Minibinder design against a DUF3846 domain-containing protein

A phenylalanine on one of the target's helices offers an aromatic ring to an approaching binder. Around it lie small and aliphatic side chains, an arginine and a glutamate, with lysines on nearby strands. The target is a DUF3846 domain-containing protein from Bacillales, possibly just one domain of it, and the binder is a helical chain of 88 residues. All structures here are computed, so every effect on binding is a prediction rather than a measurement.

Target sequence: MKFYVISFDTKLFKMNAEVIKIEWAIHDIYYELSSILGSDSLEFVDFNDEVVMVIDEDGKFKKNNPIFRVITDDGITLDLAGKILFARNVENEFSTDIGSIMAEDIFYLRNNLNIQLLGVVKGE

Starting binder: MNEEEYDELMDDVFLVAMDIFERNGNLDEFEKLFKAWDEDPDFEEKKKVFKELKKFVDQEDFDKAAKSFGGEGEDLQEFFKELLKEAA

A model of the two together, with the target as the first chain:
């Protein structure tokens, strides 16, 4: 199972994008998402009809987390804190099922994703 | 190998190839090949796609990029070798 992840590289001071493949994630996808995002509290936000963004629900309260401004395909402006994980929304018995990001989705995102680093969370 | 397993491996092949094309400044060529693949080609058209892919991605570059692509990088490398044999 594959995910496309946007993060902030504090050493290079720049936005980073990577593909993460999880070979055994099929059995406990939410554990893997929590591990990647560093949080037990996840928030799911639609990017378009097929792609969902997964973030740390509490990321805006964590010192030095990046703050990204994302414009969804529907034109909705969002300010999201922490890593942003892109996955497919799989229509199953469960409303929150997550599927593997595909090469076509990554090619689309690389060419069309409107994202801007606004800054970092100032901690308390 | 069933159809689902083949499709997943092909998706992984194109994803690894996309990174190689991007590094070499050839994303326009990647887009053409990927669209041709996405149009559900028959066997002879698949061979043409693989012949074109081979012009931009050699085995050594693919093997290096695939090593960082999850824990099954060796299976993907072997699958790519078999794809290139079919293009011959």
């Amino acid at each position: 199972m594959k995910f496309y992840v946007i993060s902030f590289d504090t050493k290079l001071f720049k936005m980073n994008a990577e593909v993460i493949k999880i070979e055994w994630a099929i059995h406990d996808i939410y554990y893997e998402l929590s591990s990647i995002l560093g949080s037990d509290s996840l928030e799911f936000v639609d990017f378009n009809d097929e792609v969902v963004m997964v973030i740390d629900e509490d990321g805006k309260f964590k010192k030095n987390n990046p703050i990204f401004r994302v414009i969804t395909d529907d034109g909705i402006t969002l300010d999201l804190a922490g890593k942003i994980l892109f996955a497919r929304n799989v229509e199953n018995e469960f409303s929150t099922d997550i599927g593997s990001i595909m090469a076509e989705d990554i090619f689309y995102l690389r060419n069309n994703l409107n994202i801007q680093l606004l800054g970092v969370v100032k901690g308390e | 190998m069933n159809e689902e397993e083949y499709d997943e491996l092909m998706d992984d092949v194109f994803l690894v190839a996309m990174d190689i094309f991007e590094r070499n400044g050839n994303l326009d060529e990647f887009e053409k090949l990927f669209k041709a693949w996405d149009e559900d080609p028959d066997f002879e058209e698949k061979k043409k796609v693989f012949k074109e892919l081979k012009k931009f991605v050699d085995q050594e570059d693919f093997d290096k990029a695939a090593k960082s692509f999850g824990g099954e990088g060796e299976d993907l490398q072997e699958f790519f070798k078999e794809l290139l044999k079919e293009a011959a």

Each trial edits the current lead, the best design so far, and is compared with it.

1. What does E31K do in the binder's second helix? It brings a large predicted loss and is dropped. E31 rests against the target's F107, while the lysine variant has no reliable pose. That contact alone does not explain the loss, though reversing the charge may be unfavorable on a target helix that also carries R110.

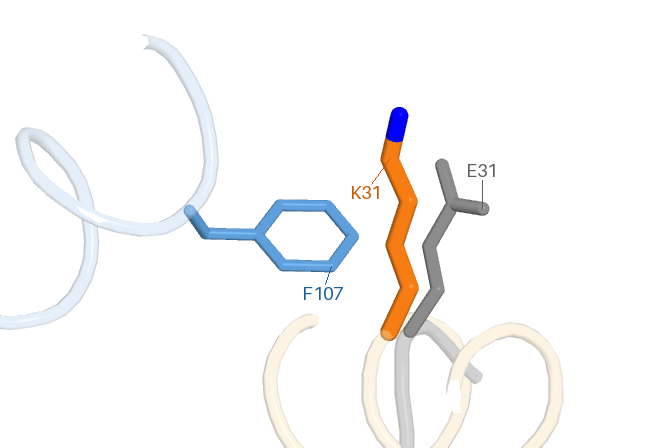
E31K, laid onto the earlier design's pose, is shown with the target's F107, with the old side chain gray, the new one orange and target residues blue. Each close-up shows one of several predicted models, with close polar atoms joined by dashes; the discussion ignores those that don't recur across predictions.

2. How does the binder respond to L15H in its first helix together with E31F? It becomes a far poorer predicted binder, and neither edit stays. L15 lies against the target's K2, A103 and I106, and E31 against F107, but the variant cannot be placed with confidence. A polar histidine ring may suit the greasy patch at A103 and I106 badly, although either edit could be responsible.

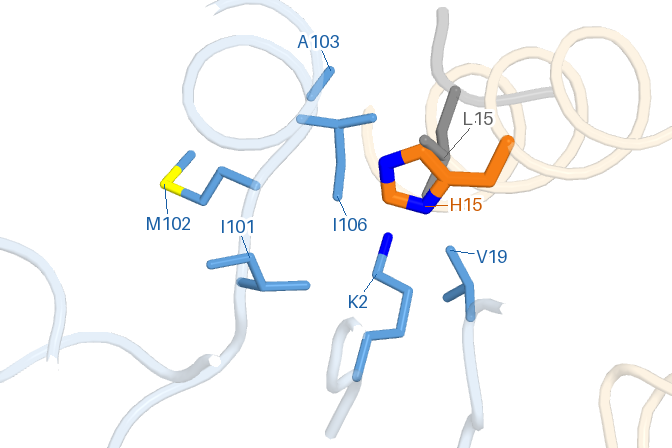
L15H is shown with the target's K2, V19, A103 and I106.

3. What comes of D12A in the first helix? The variant is predicted to bind much more weakly, so the lead stands. D12 forms salt bridges with the target's K2 and K21, and with alanine no convincing pose emerges. A methyl group offers these lysines neither charge nor hydrogen bonding, which probably accounts for the loss.

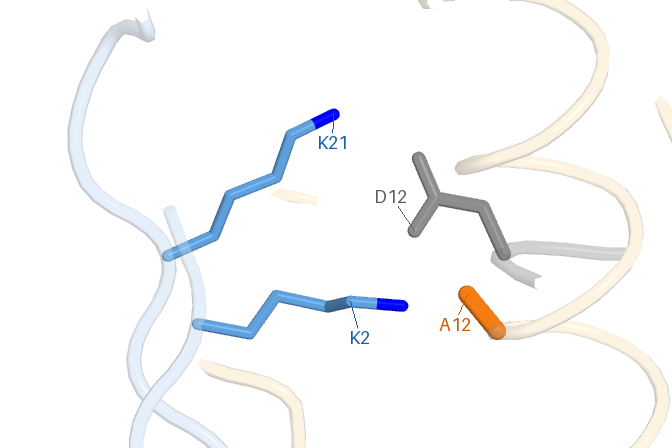
D12A is shown with the target's K2 and K21.

4. What is the effect of F34N in the second helix? The predicted effect is strongly negative, and the edit is discarded. F34 covers the target's A103 and E104, whereas the asparagine variant has no dependable placement. A short, polar amide is probably a poor replacement for that nonpolar surface.

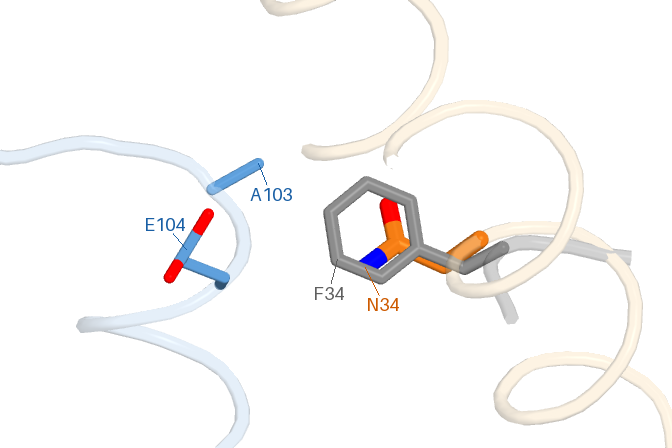
F34N is shown with the target's A103 and E104.

5. And F34Y, at the same position? Predicted binding is essentially unchanged, and the lead keeps its phenylalanine. Tyrosine sits against the target's A103 and E104 just as F34 does. The ring seems to preserve the packing, while the hydroxyl adds no evident benefit.

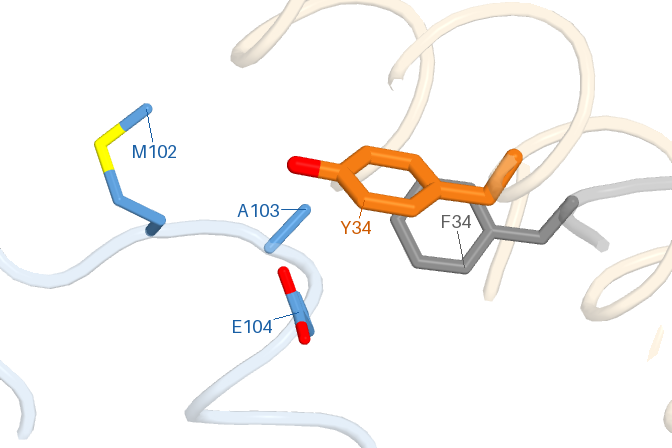
F34Y is shown with the target's M102, A103 and E104.

6. What happens with F30D and E31D, neighbors in the second helix? The pair is predicted to bind far worse and is set aside. Both original side chains lean on the target's F107, and the variant's pose is uncertain. Aspartates offer little nonpolar surface to an aromatic ring and are weak helix formers, but the separate cost of each edit is unknown.

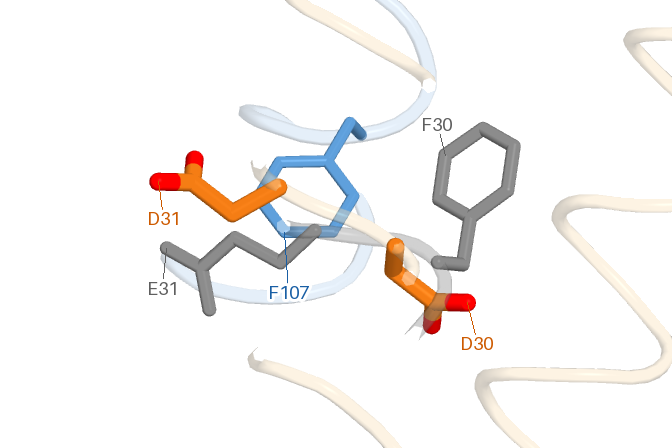
F30D and E31D are shown with the target's F107.

7. How does D19S in the first helix fare alongside G71F in a loop? The result is a predicted loss, and neither is kept. The binder's D19 pairs with the target's R110, while G71 has no lasting contact with the target. The variant yields no trustworthy pose. Serine cannot make the salt bridge, but replacing a flexible glycine with a bulky ring could also disturb the loop.

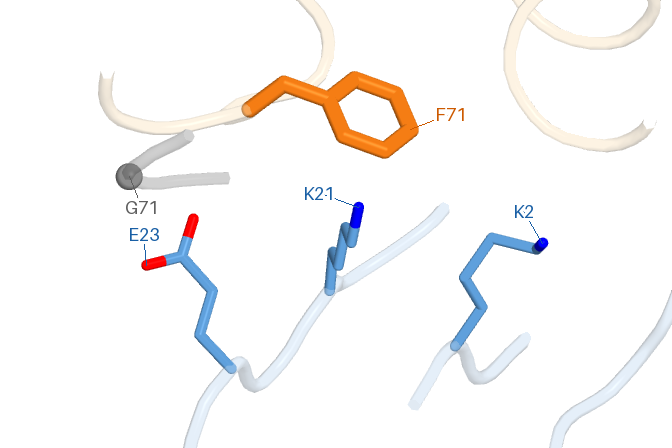
G71F, laid onto the earlier design's pose, is shown with the target's K2, K21 and E23.

8. What does D11V do in the first helix? It gives a much poorer predicted binder and goes no further. D11 forms a salt bridge with the target's K2, fits against M102 and A103, and hydrogen-bonds to the backbone of A103. No reliable pose is found with valine, whose side chain can make neither polar interaction. A precisely placed carboxylate seems to matter here.

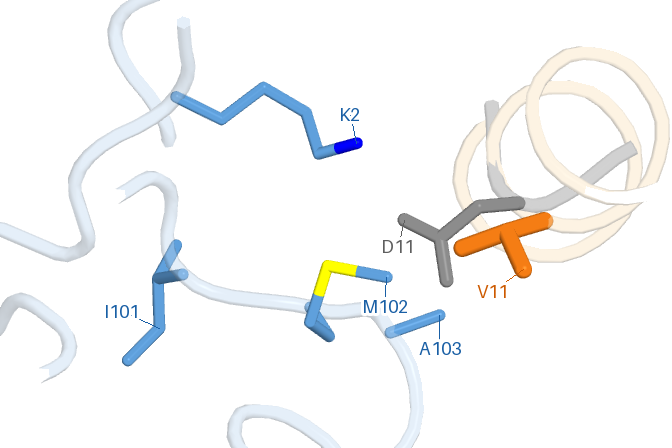
D11V is shown with the target's K2, I101, M102 and A103.

9. What follows from combining D11W and L15S in that helix? There is a large predicted loss, and the lead is unchanged. D11's links to the target's K2 and A103 and L15's packing on K2, A103 and I106 give way to an uncertain pose. Tryptophan replaces a compact acid with a bulky ring, and serine removes most of a hydrophobic side chain. Either could be enough.

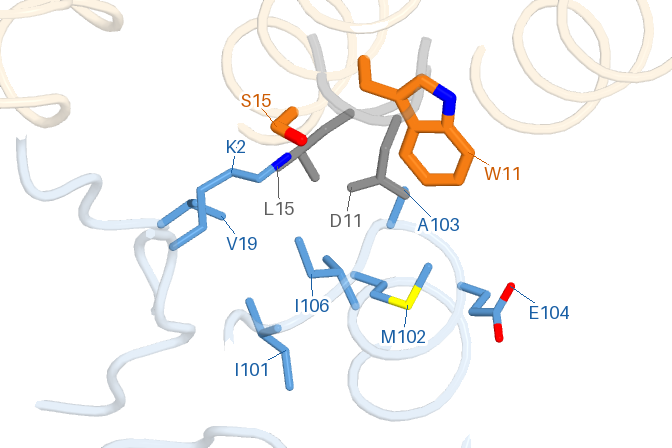
D11W and L15S are shown with the target's K2, M102, A103 and I106.

10. What about L15I on its own? This variant is predicted to bind much more tightly and becomes the current lead. Isoleucine keeps leucine's contacts with the target's K2, A103 and I106 and also reaches the target's V19. The binder's M18 now meets I106 as well. Since the side chains are isomers, the gain probably comes from shape, with branching nearer the backbone giving a closer fit to this patch.

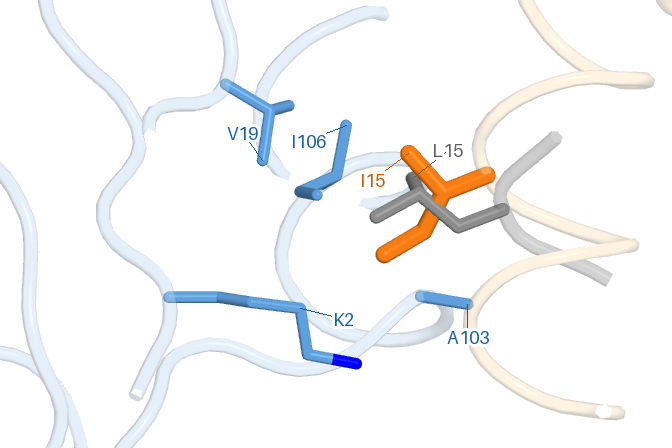
L15I is shown with the target's K2, V19, A103 and I106.

11. How does E22Q in the first helix compare with the current lead? It is predicted to bind about equally well and is not adopted. E22's salt bridge to the target's R110 becomes a hydrogen bond with some packing, and the binder's E72 comes near the like-charged E23 of the target. A neutral partner may suffice at position 22 because the binder's D19 still supplies an acid.

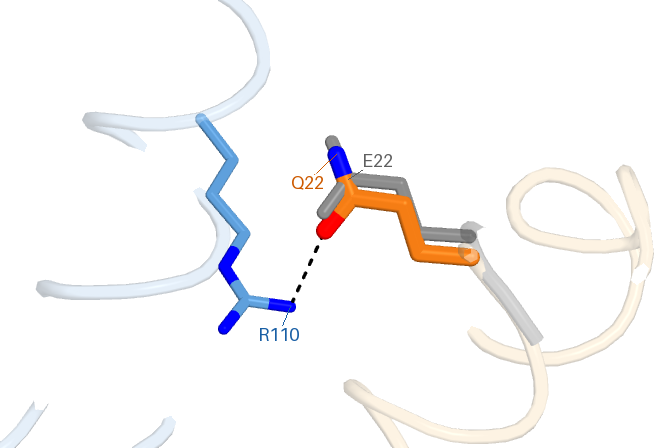
E22Q is shown with the target's R110.

12. What do D11E and the loop edit G70Q do together? Their predicted effect is strongly negative, so both are dropped. Glutamate retains the packing and backbone hydrogen bond at the target's A103, but loses the salt bridge to K2 and the contact with M102. Position 70 only grazes the target's K21, before and after. The longer acid may be unable to serve K2 and A103 at once, though a cost from losing the glycine cannot be excluded.

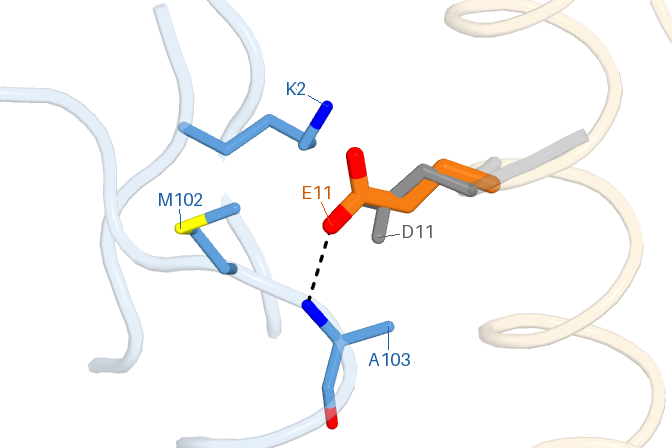
D11E is shown with the target's K2, M102 and A103.

13. What happens when E8Q is paired with M18A in the first helix? The variant is predicted to bind far more weakly and is not kept. In the current lead, E8 forms a salt bridge with the target's K21, and M18 lies across A103, I106, F107 and R110. The variant has no dependable pose. Removing the charge and shortening the methionine are both plausible causes, and this trial cannot separate them.

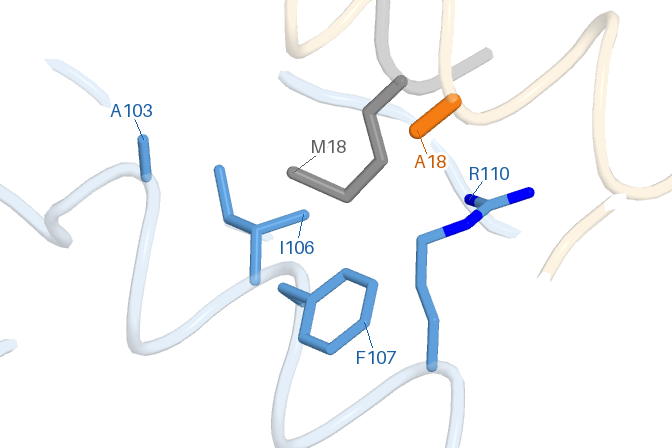
M18A is shown with the target's A103, I106, F107 and R110.

14. How does D12N fare in the first helix? It is a poorer predicted binder, and D12 stays. The salt bridges to the target's K2 and K21 give way to a hydrogen bond with K2, while the binder's E72 approaches the target's E23, another acid. Asparagine has nearly the shape of aspartate, which suggests that the charge itself matters. The remaining hydrogen bond may explain why the predicted loss is smaller than with alanine.

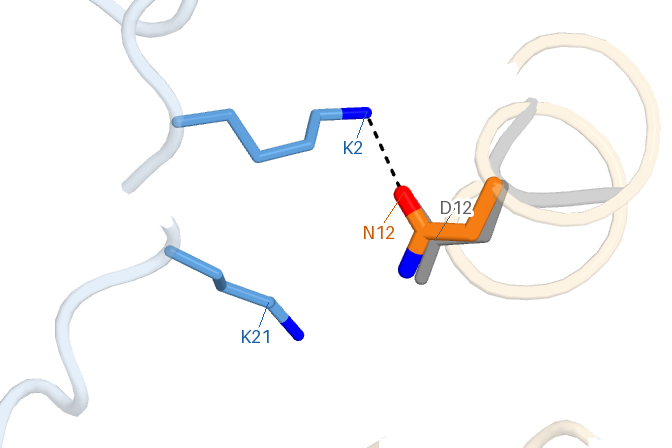
D12N is shown with the target's K2 and K21.

15. What does M18F bring to the first helix? A large predicted loss follows, and the methionine is retained. Phenylalanine still touches the target's F107 and R110 but no longer meets A103 or I106. The binder's F34 picks up contact with F107 while E31 loses it. A flexible chain can apparently follow this surface in a way that a rigid ring cannot.

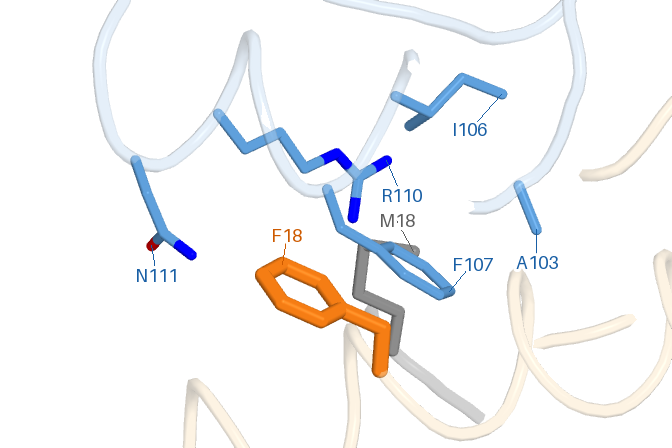
M18F is shown with the target's A103, I106, F107, R110 and N111.

16. What is the result of F34L with D38L in the second helix? The pair is predicted to bind better and becomes the current lead, with I15 carried along. L34 covers the target's A103 and E104 as phenylalanine did, so a ring appears unnecessary. D38 held a negative charge close to the target's E104, and L38 packs against that residue instead. Relieving the repulsion is a plausible source of the gain, but neither edit is tested alone.

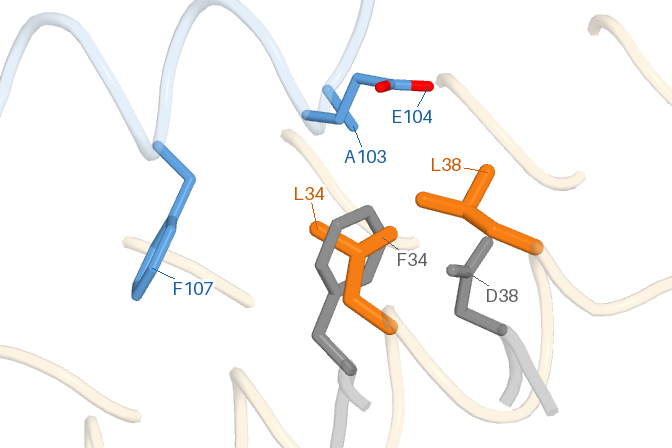
F34L and D38L are shown with the target's A103, E104 and F107.

17. What does Q59M do in the fourth helix? Predicted binding stays about level, and the edit is not taken up. Neither glutamine nor methionine makes a persistent contact with the target, so the added hydrophobic surface presumably has nothing there to pack against.

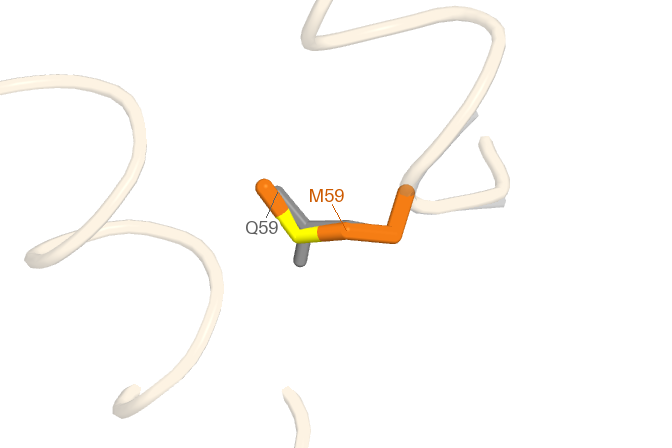
Q59M is shown with no target residue close enough to draw.

18. What about M10Q in the first helix with E74K in the fifth? The predicted effect is neutral, and the current lead stands. Neither position steadily engages the target, before or after. Even a charge reversal appears to be tolerated here, away from the contact surface.

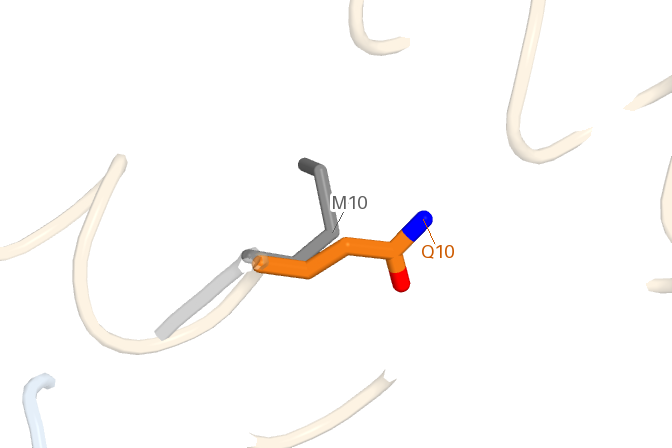
M10Q is shown with no target residue near enough to draw.

19. How does the loop edit E72S turn out? There is no real predicted gain or loss, so it is left out. In the current lead, E72 has no steady target contact, and serine merely brushes the target's E23. With these acids already apart, there is probably little repulsion to relieve.

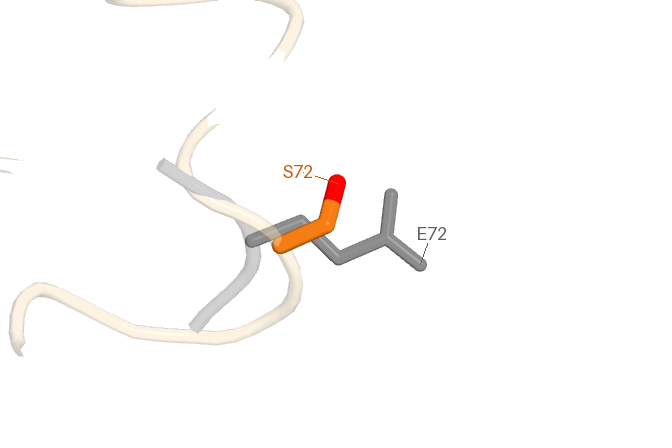
E72S is shown with no target residue within drawing range.

The best design overall is the one from trial 16, carrying L15I, F34L and D38L. It has a confidently modeled interface and is predicted to bind far better than the starting binder.

Final binder: MNEEEYDELMDDVFIVAMDIFERNGNLDEFEKLLKAWLEDPDFEEKKKVFKELKKFVDQEDFDKAAKSFGGEGEDLQEFFKELLKEAA

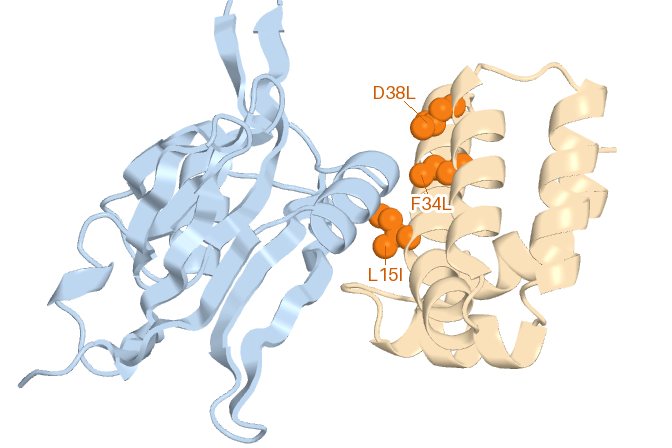
The final complex is shown with the target pale blue, the binder pale orange and the side chains changed by L15I, F34L and D38L as orange spheres.

What does this target want from a binder? The predictions favor a hydrophobic center over the target's A103, I106 and F107, built from side chains of the right shape. On the binder, that means isoleucine at 15 and flexible methionine at 18, with F30 and E31 resting against F107. Position 34 needs substantial nonpolar surface, aromatic or aliphatic, and leucines at both 34 and 38 are the favored combination beside the target's E104.

Around that center, the predictions favor acids facing the target's basic residues. The binder's D11 joins K2 and the backbone of A103, D12 pairs with K2 and K21, and E8 also reaches K21. The binder's D19 and E22 face R110, although glutamine serves about as well at 22. In the loop, the binder's F69 adds packing on the target's V19 and K21, a role no trial tests.

The predictions argue against removing the acid at binder position 11 or 12, or placing phenylalanine at 18, lysine at 31 or asparagine at 34. Edits tested only in pairs give weaker grounds for avoiding a longer acid at 11, polar residues at 15 and 30, and an acid at 38. The edits at 10, 59, 72 and 74, which lack steady target contacts, leave predicted binding much as it is.